Replacements in an antibody Fv against whitefly protein D2

The target is protein D2 isoform X3 from Bemisia tabaci: MEPRWVTPIVMSPGRLFYGKIEYENHKEVAFGNDMSRWDTFDRPVKISYPAEPDAYYALIMTDPDCPSREIPTHREWQHWILVNIPGANWTQGFCLTEYIGILGYYEHAIHRYVFLLYKQPGKLKFTERVLDPRPVEMLRYKFSTRNFAKKYNFGDPLAVNFFMSEAVLKSTTAVV

The starting Fv, with each chain numbered sequentially, is: VH: EVKLEESGGGLVQPGGSMKLSCAASGFNFEDYKMDWVRQSPEKGLEWVAEILDQDDPSAIHYAESVKGRFTVSRDDSKSSVYLQMNSLRAEDTGIYYCSGIRFYYWGQGTLVTVSA VL: QVVLTQSPGIMSASPGEKVTITCSASSSVLWIYWFQQKPGTSPKLWIYSTNTLASGVPARFRGSGSGTSYSLTISRMEAEDAATYYCQQQAKGSVTFGGGTKLEIK

Folding the sequences together gives this model.
């Protein structure tokens, strides 16, 4: 297998192997759909993917468009990282980076919120600082999913999915 | 440094009303859900209400024990959350905490005593 | 709503003893959170997302469990660990706490 994973087919939607990412009230992430801040404020309630029972997986949620897609000086903003997920039991993964949903007043731009699933080479010890939801935002700036995956030998992602923010700015209501 | 500071507690008669306030600082307040939690010796910790957004009623939820009597609100411009308590009962007696950032931060609490 | 039942209600442990506190849910939950509270102080988040220690929590603490059965374990009791511990679940619109476990030092 060539190391160039830029092929559109490999980076196409995580359909069969990613299964689904579902938030409360059956709100599904559907490869670039618009989702509201309120629907995605808390973690997903259902994540399905075809898993080998004895394997370990990593799930990474990032925002590459921070502060904006045009000028992404904080790319990538790490929203959620689960590691050492045993098989399909995603709620049993170790939370390296605690979930923070869309920050509603962070930007005046539409952002992509990208989910990446990896198979780990085994159960690993991670050296990164564990991030809880405290508001030390600069600890979440400039995360490199590529470098993280390379450091721990994850290989290519098994699945990719994303949603976009419904970024109707509250500033438009303040102008009125 | 994150700070939460409740105020407005005190003695009130059954059937009375009281408004609690919580002033927040040290974080971007409007980004975070805020919660009210009360504590009594009889019931321990009891969640009361949550509020995600000042302008969206669907972003507000209440414990069944307080629905219809309590109203939570927030003013993001003042970094404050409020709890309006009406038709108070003896079982509402307790220490009321505001909590934020997924319960990482708690105020010191304000005592509410409902007694004839 | 989900009822959380903690066991035991009160216990004592000598320094160095292993301590286990359980939290049982009336229906399956995704995660359990643990809070520590000492007299005259506010609760502190101690363990989040079932198994992850909050910042500053000593490594002797461990959280585990799934479905309806969860536990907090202290591998070696220390005097500073004497406190009341509460479990919690955070369903949207339906946050509930367990009744608490008072842990005393012998």
């Amino acid at each position: 297998m060539e190391p160039r994973w830029v092929t559109p087919i490999v980076m196409s939607p995580g359909r069969l192997f990613y299964g689904k990412i579902e938030y409360e009230n059956h709100k599904e992430v559907a490869f670039g759909n618009d989702m509201s801040r309120w629907d995605t404020f808390d973690r997903p309630v259902k994540i399905s993917y075809p898993a080998e029972p004895d394997a370990y997986y990593a799930l990474i949620m990032t925002d590459p468009d921070c502060p904006s897609r045009e000028i992404p000086t904080h790319r990538e903003w790490q929203h959620w990282i689960l590691v050492n997920i045993p098989g399909a039991n995603w709620t049993q993964g170790f939370c390296l980076t605690e979930y923070i949903g869309i920050l509603g007043y962070y930007e005046h731009a539409i952002h992509r919120y990208v989910f990446l699933l990896y198979k780990q080479p085994g159960k690993l010890k991670f050296t990164e600082r564990v991030l809880d939801p405290r508001p030390v935002e600069m600890l979440r700036y400039k995360f490199s999913t590529r470098n993280f995956a390379k450091k721990y030998n994850f290989g290519d992602p098994l699945a990719v999915n994303f949603f976009m923010s419904e970024a109707v700015l509250k500033s438009t209501t303040a102008v009125v | 440094e994150v700070k939460l500071e409740e105020s407005g507690g005190g003695l009130v008669q059954p059937g009375g009303s009281m408004k609690l306030s919580c002033a927040a600082s040290g974080f971007n307040f409007e980004d975070y859900k805020m919660d009210w939690v009360r504590q009594s010796p009889e019931k321990g910790l009891e969640w009361v209400a949550e509020i995600l957004d000042q302008d969206d009623p669907s972003a507000i939820h209440y414990a069944e024990s307080v629905k219809g009597r309590f109203t939570v609100s927030r003013d993001d411009s003042k970094s404050s959350v409020y709890l309006q308590m009406n038709s108070l009962r003896a079982e509402d007696t307790g220490i009321y905490y505001c909590s934020g950032i997924r319960f990482y931060y708690w105020g010191q609490g304000t005592l509410v005593t409902v007694s004839a | 709503q989900v009822v959380l039942t903690q066991s035991p209600g009160i216990m004592s442990a000598s320094p160095g003893e292993k301590v286990t506190i359980t939290c049982s849910a009336s229906s399956s939950v995704l995660w359990i959170y643990w809070f520590q509270q000492k007299p005259g102080t506010s609760p502190k988040l101690w363990i989040y997302s079932t198994n992850t220690l909050a910042s500053g929590v000593p490594a002797r603490f461990r959280g585990s469990g799934s479905g309806t059965s969860y536990s907090l374990t202290i591998s070696r009791m220390e005097a500073e660990d004497a406190a009341t511990y509460y479990c919690q679940q955070q369903a949207k619109g339906s946050v509930t706490f367990g009744g608490g476990t008072k842990l005393e030092i012998k």

All structures and outcomes here are computational, coming from structure prediction and not from an assay.

Variant 1. The replacements are heavy p.Asp53Glu and heavy p.Tyr104Leu. Heavy Asp53 touches target Trp38 and forms a salt bridge with Lys170, while heavy Tyr104 lies against target Asp132 and Arg134. This pair in the binder is expected to lower affinity, so neither is kept. The glutamate pairs with target Arg37 instead, and the leucine meets Pro133 and Arg134. Losing either the Lys170 bridge or the broad aromatic face could be responsible.

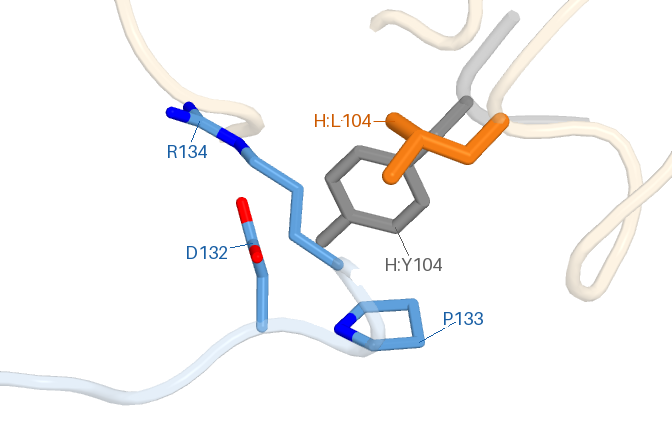
Heavy p.Tyr104Leu is shown with the old side chain gray, the new one orange, and target Asp132, Pro133 and Arg134 blue. Dashes in these pictures mark polar contacts in a single prediction; the text counts only contacts that most of the models share.

Variant 2. Heavy p.Leu52Met joins light p.Tyr48Ser and p.Ser49Asp. Heavy Leu52 contacts target Trp38 and Phe41, light Tyr48 rests on target Glu98 and Asp132, and light Ser49 hydrogen-bonds to target Arg43 and Glu98. In silico, these replacements should not appreciably alter affinity, and the starting design stays. The methionine keeps only Trp38, and the new serine bonds to Glu98. The aspartate pairs with Arg43 but sits near Glu98, so attraction and repulsion may cancel.

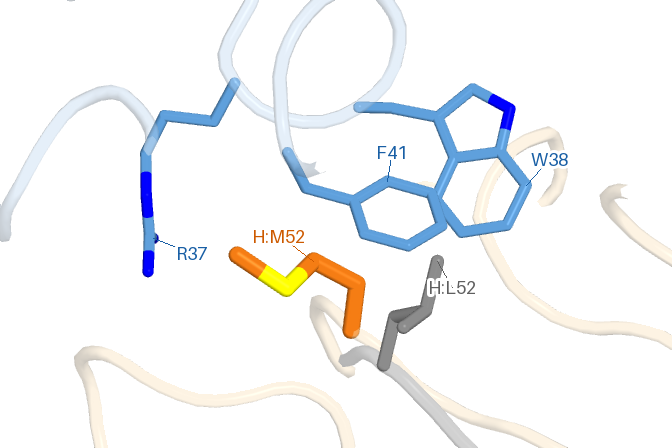
Heavy p.Leu52Met is shown with target Arg37, Trp38 and Phe41.

Variant 3. Heavy p.Asp53Tyr and light p.Ser49Trp replace the partner of target Lys170 and the serine bonded to target Arg43 and Glu98. Should both be adopted, the target is predicted to be held more weakly, so they are dropped. The tyrosine leans on target Arg37 and Trp38, and the tryptophan spreads over Arg43, Trp80, Cys95, Glu98 and Tyr99. Lost polar bonds may outweigh the added packing, though either replacement could be the cause.

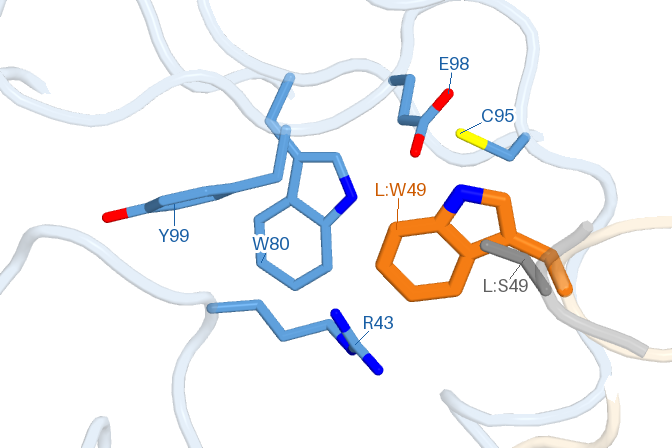
Light p.Ser49Trp is shown with target Arg43, Trp80, Cys95, Glu98 and Tyr99.

Variant 4. The replacements are light p.Trp31Phe and p.Ala91Lys. Light Trp31 covers target Arg43, Trp90 and Thr91 and bonds to the Thr91 backbone, while light Ala91 has no stable contact. What this variant does to predicted binding, relative to the best design so far, is improve it, and both carry forward. The phenylalanine keeps all three neighbours without the hydrogen bond, and the lysine only grazes target Glu24. The smaller ring may fit better, but the contacts do not explain the gain.

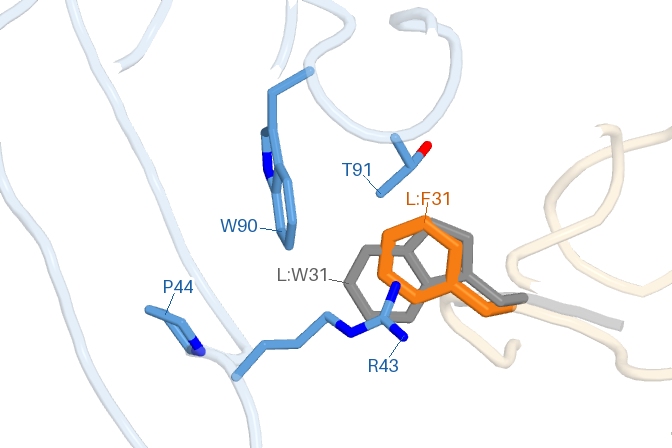
Light p.Trp31Phe is shown with target Arg43, Pro44, Trp90 and Thr91.

Variant 5. Heavy p.Asp53Leu accompanies light p.Leu30His. Heavy Asp53 now has no lasting target contact, whereas light Leu30 nestles against target Val45, Trp90 and Thr91. The pair is expected to lower affinity and is discarded. The new leucine brushes target Arg37, and the histidine retains only Val45, adding a bond to its backbone. This largely nonpolar patch may prefer leucine, although every variant replacing heavy Asp53 has also fared worse.

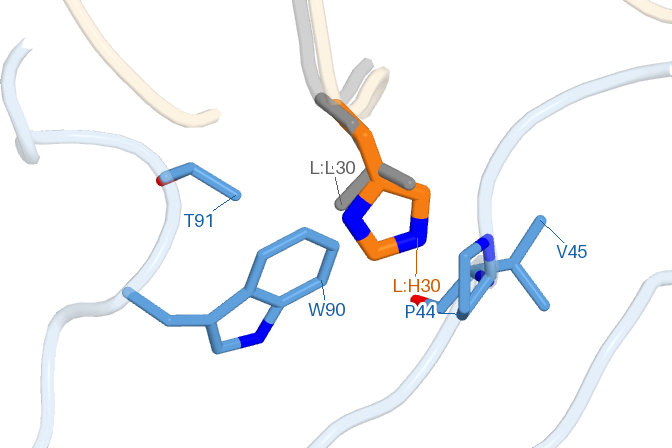
Light p.Leu30His is shown with target Pro44, Val45, Trp90 and Thr91.

Variant 6. Heavy p.Asp31Ser comes with light p.Tyr33Asp. Heavy Asp31 contacts target Arg37, Leu103 and Gly104 and lies near the like-charged Glu137; light Tyr33 hydrogen-bonds to target Arg43. In silico, the pair should raise affinity, and both enter the best design so far. The serine keeps a backbone bond to Arg37 and bonds to the Leu103 backbone, while heavy Glu30 gains target Leu169 and Lys170. The new aspartate has no steady partner, so relief of repulsion near Glu137 is a plausible, though unisolated, cause.

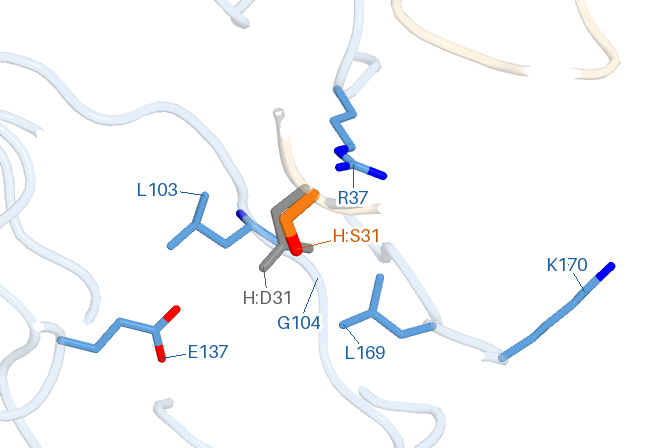
Heavy p.Asp31Ser is shown with target Arg37, Leu103, Gly104 and Glu137.

Variant 7. The replacements are heavy p.Glu30Asp and light p.Thr52Lys. Heavy Glu30 bonds to target Arg37, Lys170 and Ser171 and touches Leu169; light Thr52 skims target Phe94, Cys95 and Val130. Should these be adopted, the modelled hold on the target will be weaker, so neither is retained. The aspartate keeps only the backbone bond to Arg37, and the lysine remains peripheral. One methylene shorter than glutamate, aspartate probably cannot reach the target's 169–171 loop.

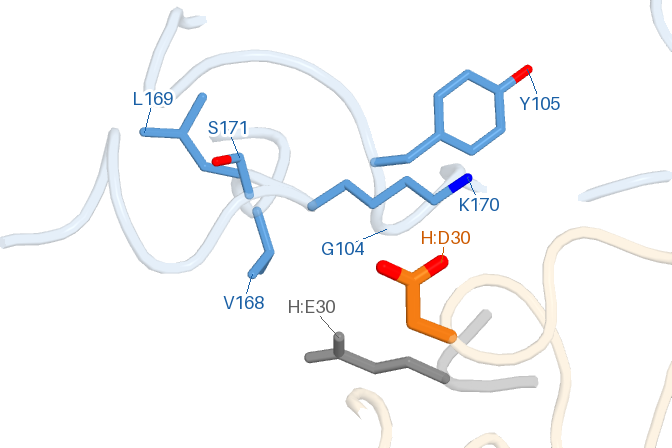
Heavy p.Glu30Asp is shown with target Leu169, Lys170 and Ser171.

Variant 8. Heavy p.Arg102Leu and p.Tyr105Trp join light p.Ser49Gln. Heavy Arg102 forms a salt bridge with target Glu98 near the like-charged Arg43, heavy Tyr105 rests on target Arg134, and light Ser49 bonds to Arg43 and Glu98. What this variant does to computed binding is reduce it sharply, and it is set aside. The leucine meets target Phe41 and Pro133, the tryptophan makes only glancing contact, and the glutamine keeps Arg43 and adds Cys95. Both bonds to Glu98 vanish with no new polar bond from these side chains, which may account for the drop.

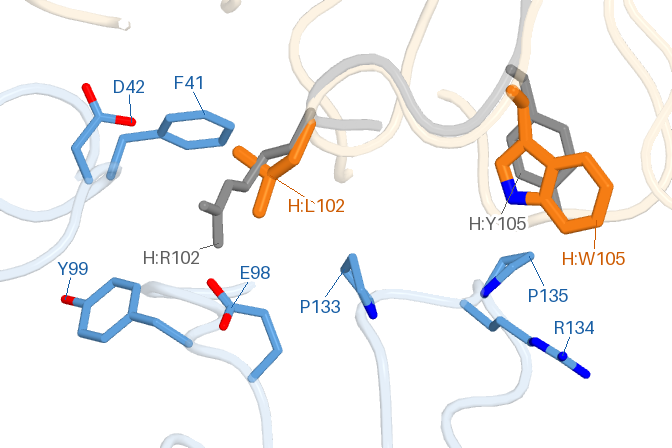
Heavy p.Arg102Leu and p.Tyr105Trp are shown with target Phe41, Glu98, Pro133, Arg134 and Pro135.

Variant 9. Heavy p.Arg102Tyr joins light p.Ser49Trp and p.Gln90Lys. Heavy Arg102 and light Ser49 both engage target Glu98 beside Arg43, while light Gln90 has no regular contact. This combination is expected to raise affinity, and all three carry forward. The tyrosine packs against target Phe41, Ile100 and Pro133 and bonds to the Phe41 and Gly101 backbones. The tryptophan settles among target Arg43, Trp80, Leu82, Trp90, Thr91 and Cys95, bonding to the Gly93 backbone, which it did not do in variant 3. The lysine merely approaches the like-charged Arg43, so the two rings, each combining burial with hydrogen bonding, seem the likelier contributors.

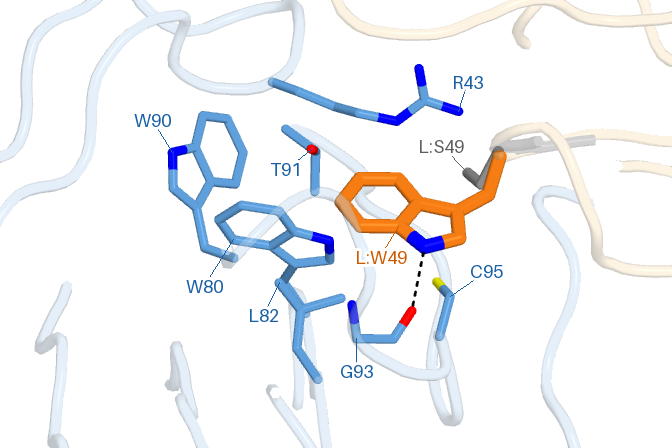
Light p.Ser49Trp is shown with target Arg43, Trp80, Leu82, Trp90, Thr91, Gly93 and Cys95.

Variant 10. Heavy p.Tyr102Lys replaces the ring lying on target Phe41, Ile100 and Pro133, and light p.Phe31Trp replaces the one on target Arg43, Trp90 and Thr91. In silico, the pair should lower affinity, so it goes no further. The lysine gains a salt bridge with target Asp42 but loses Ile100 and Gly101, and the tryptophan touches only Arg43. A new charge pair apparently cannot repay the packing lost at the two sites.

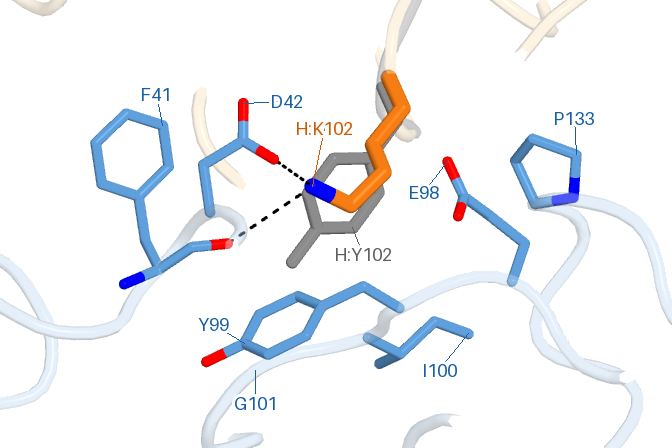
Heavy p.Tyr102Lys is shown with target Phe41, Asp42, Ile100, Gly101 and Pro133.

Variant 11. The replacements are heavy p.Leu52Pro and light p.Lys92Arg. Heavy Leu52 sits against target Arg37, Trp38 and Phe41; light Lys92 contacts target Glu24, Trp38 and Asp39 and pairs with Asp42. Should both be adopted, the target is predicted to be held far more weakly, and they are abandoned. The complex cannot be modelled reliably, leaving no new contacts to interpret. Proline might distort heavy CDR2, or the bulkier arginine might fit poorly.

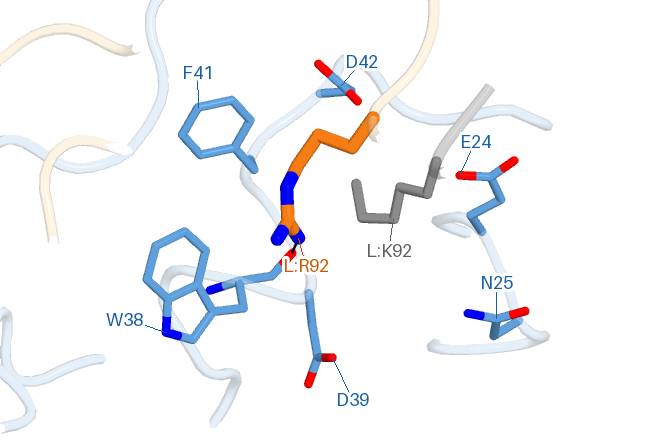
Light p.Lys92Arg is shown with target Glu24, Trp38, Asp39 and Asp42.

Variant 12. Heavy p.Leu52Gln alters the same contact with target Arg37, Trp38 and Phe41, and light p.Ser55Asp alters a residue just brushing target Asp132 and Arg134. What this variant does to predicted binding is essentially nothing, and the best design so far stands. The glutamine keeps all three neighbours and bonds to the Trp38 backbone, while the aspartate pairs with Arg134. These polar bonds may only repay the cost of shedding water.

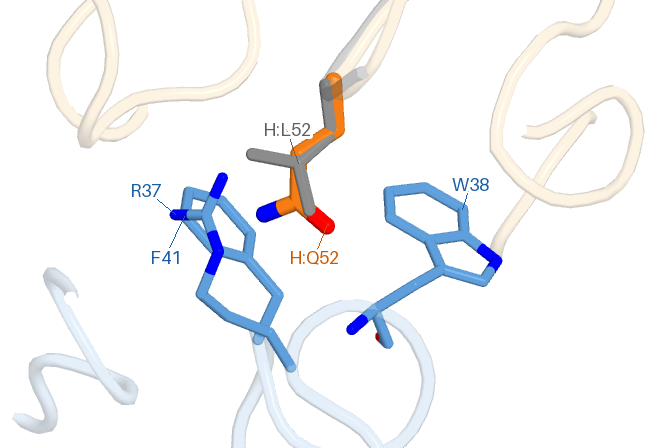
Heavy p.Leu52Gln is shown with target Arg37, Trp38 and Phe41.

Variant 13. The replacements are heavy p.Phe27Leu and p.Ile101Met. Both original residues touch target Pro135, and heavy Ile101 also meets Arg134. The pair is expected to leave affinity intact and is not taken up. The leucine leaves Pro135 and grazes target Val176, while the methionine keeps Pro135 alone, suggesting that this patch accepts varied nonpolar side chains.

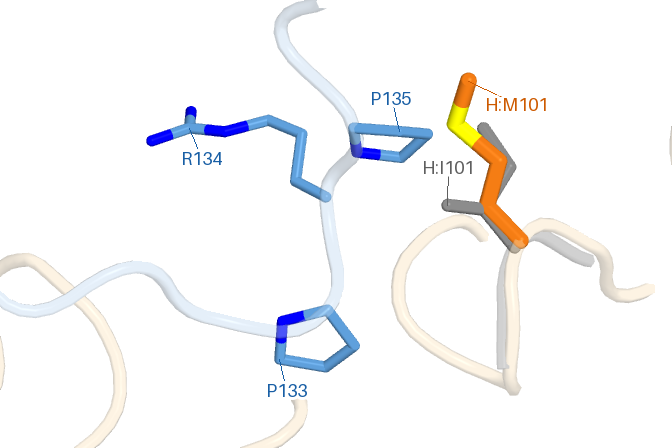
Heavy p.Ile101Met is shown with target Pro133, Arg134 and Pro135.

Variant 14. Light p.Asp33Gly and p.Thr52Ser trim residues with faint contacts, the first to target Arg43 and the second to Cys95 and Val130. In silico, they should not alter affinity much, and neither is kept. The glycine has no steady contact and the serine still skims Cys95, so both original side chains probably contribute little.

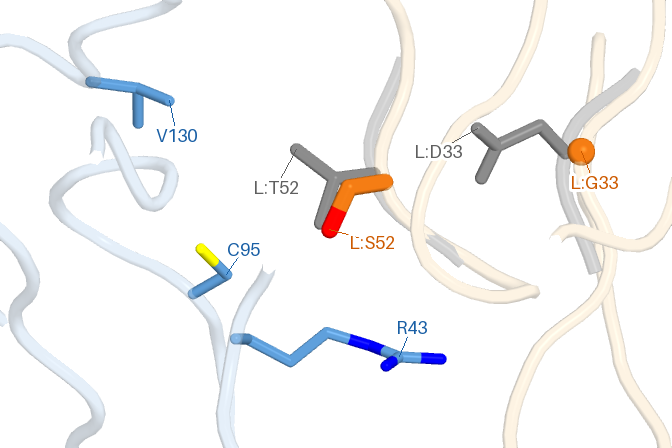
Light p.Thr52Ser and p.Asp33Gly are shown with target Arg43, Cys95 and Val130.

Variant 15. The replacements are heavy p.Ser58Ala and p.Tyr105Ala. Heavy Ser58 bonds through its backbone to target Trp38, and heavy Tyr105 lies on target Arg134. Should both be adopted, the target is expected to be held about equally tightly, so the design is unchanged. The backbone bond survives, as it needs no particular side chain, and the lost Arg134 contact appears dispensable.

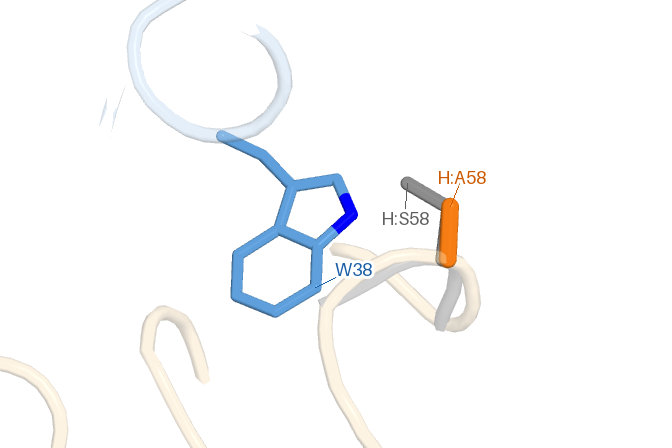
Heavy p.Ser58Ala is shown with target Trp38.

The best design overall is variant 9, predicted to bind far better than the start. It carries heavy p.Asp31Ser and p.Arg102Tyr with light p.Trp31Phe, p.Tyr33Asp, p.Ser49Trp, p.Gln90Lys and p.Ala91Lys.

Its sequence is: VH: EVKLEESGGGLVQPGGSMKLSCAASGFNFESYKMDWVRQSPEKGLEWVAEILDQDDPSAIHYAESVKGRFTVSRDDSKSSVYLQMNSLRAEDTGIYYCSGIYFYYWGQGTLVTVSA VL: QVVLTQSPGIMSASPGEKVTITCSASSSVLFIDWFQQKPGTSPKLWIYWTNTLASGVPARFRGSGSGTSYSLTISRMEAEDAATYYCQQKKKGSVTFGGGTKLEIK

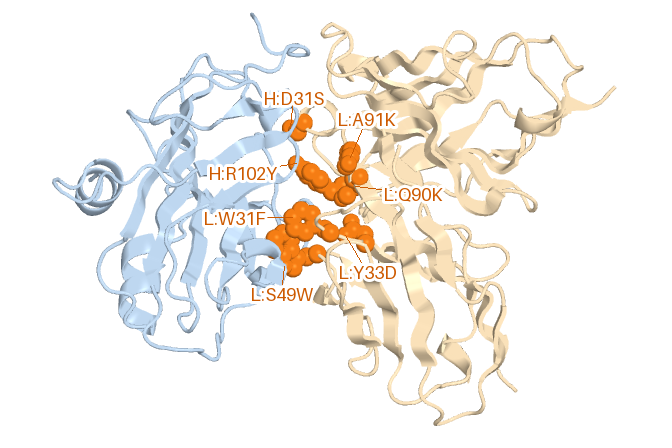
The final complex is shown with the target pale blue, the binder pale orange, and side chains differing from the start as orange spheres.

Although no replacement was tried alone, the predictions favor aromatic rings that also hydrogen-bond to the target backbone: tyrosine at heavy 102 between target Phe41 and Pro133, and tryptophan at light 49 beside target Trp80 and Trp90. They favor light Leu30 and Phe31 over target Trp90 and Thr91, neutral heavy Ser31 near target Leu103, and heavy Glu30 for its reach to the target's 169–171 loop. Heavy Tyr104 on target Asp132 and Arg134, and light Lys92 by target Asp42, appear worth keeping.

Heavy 27, 58, 101 and 105 and light 33 and 55 look more forgiving, and heavy 52 tolerates methionine or glutamine. The predictions argue against proline there, leucine or lysine at heavy 102, shortening heavy Glu30, and replacing heavy Asp53. For this target, an added salt bridge seems less valuable than a ring that fits.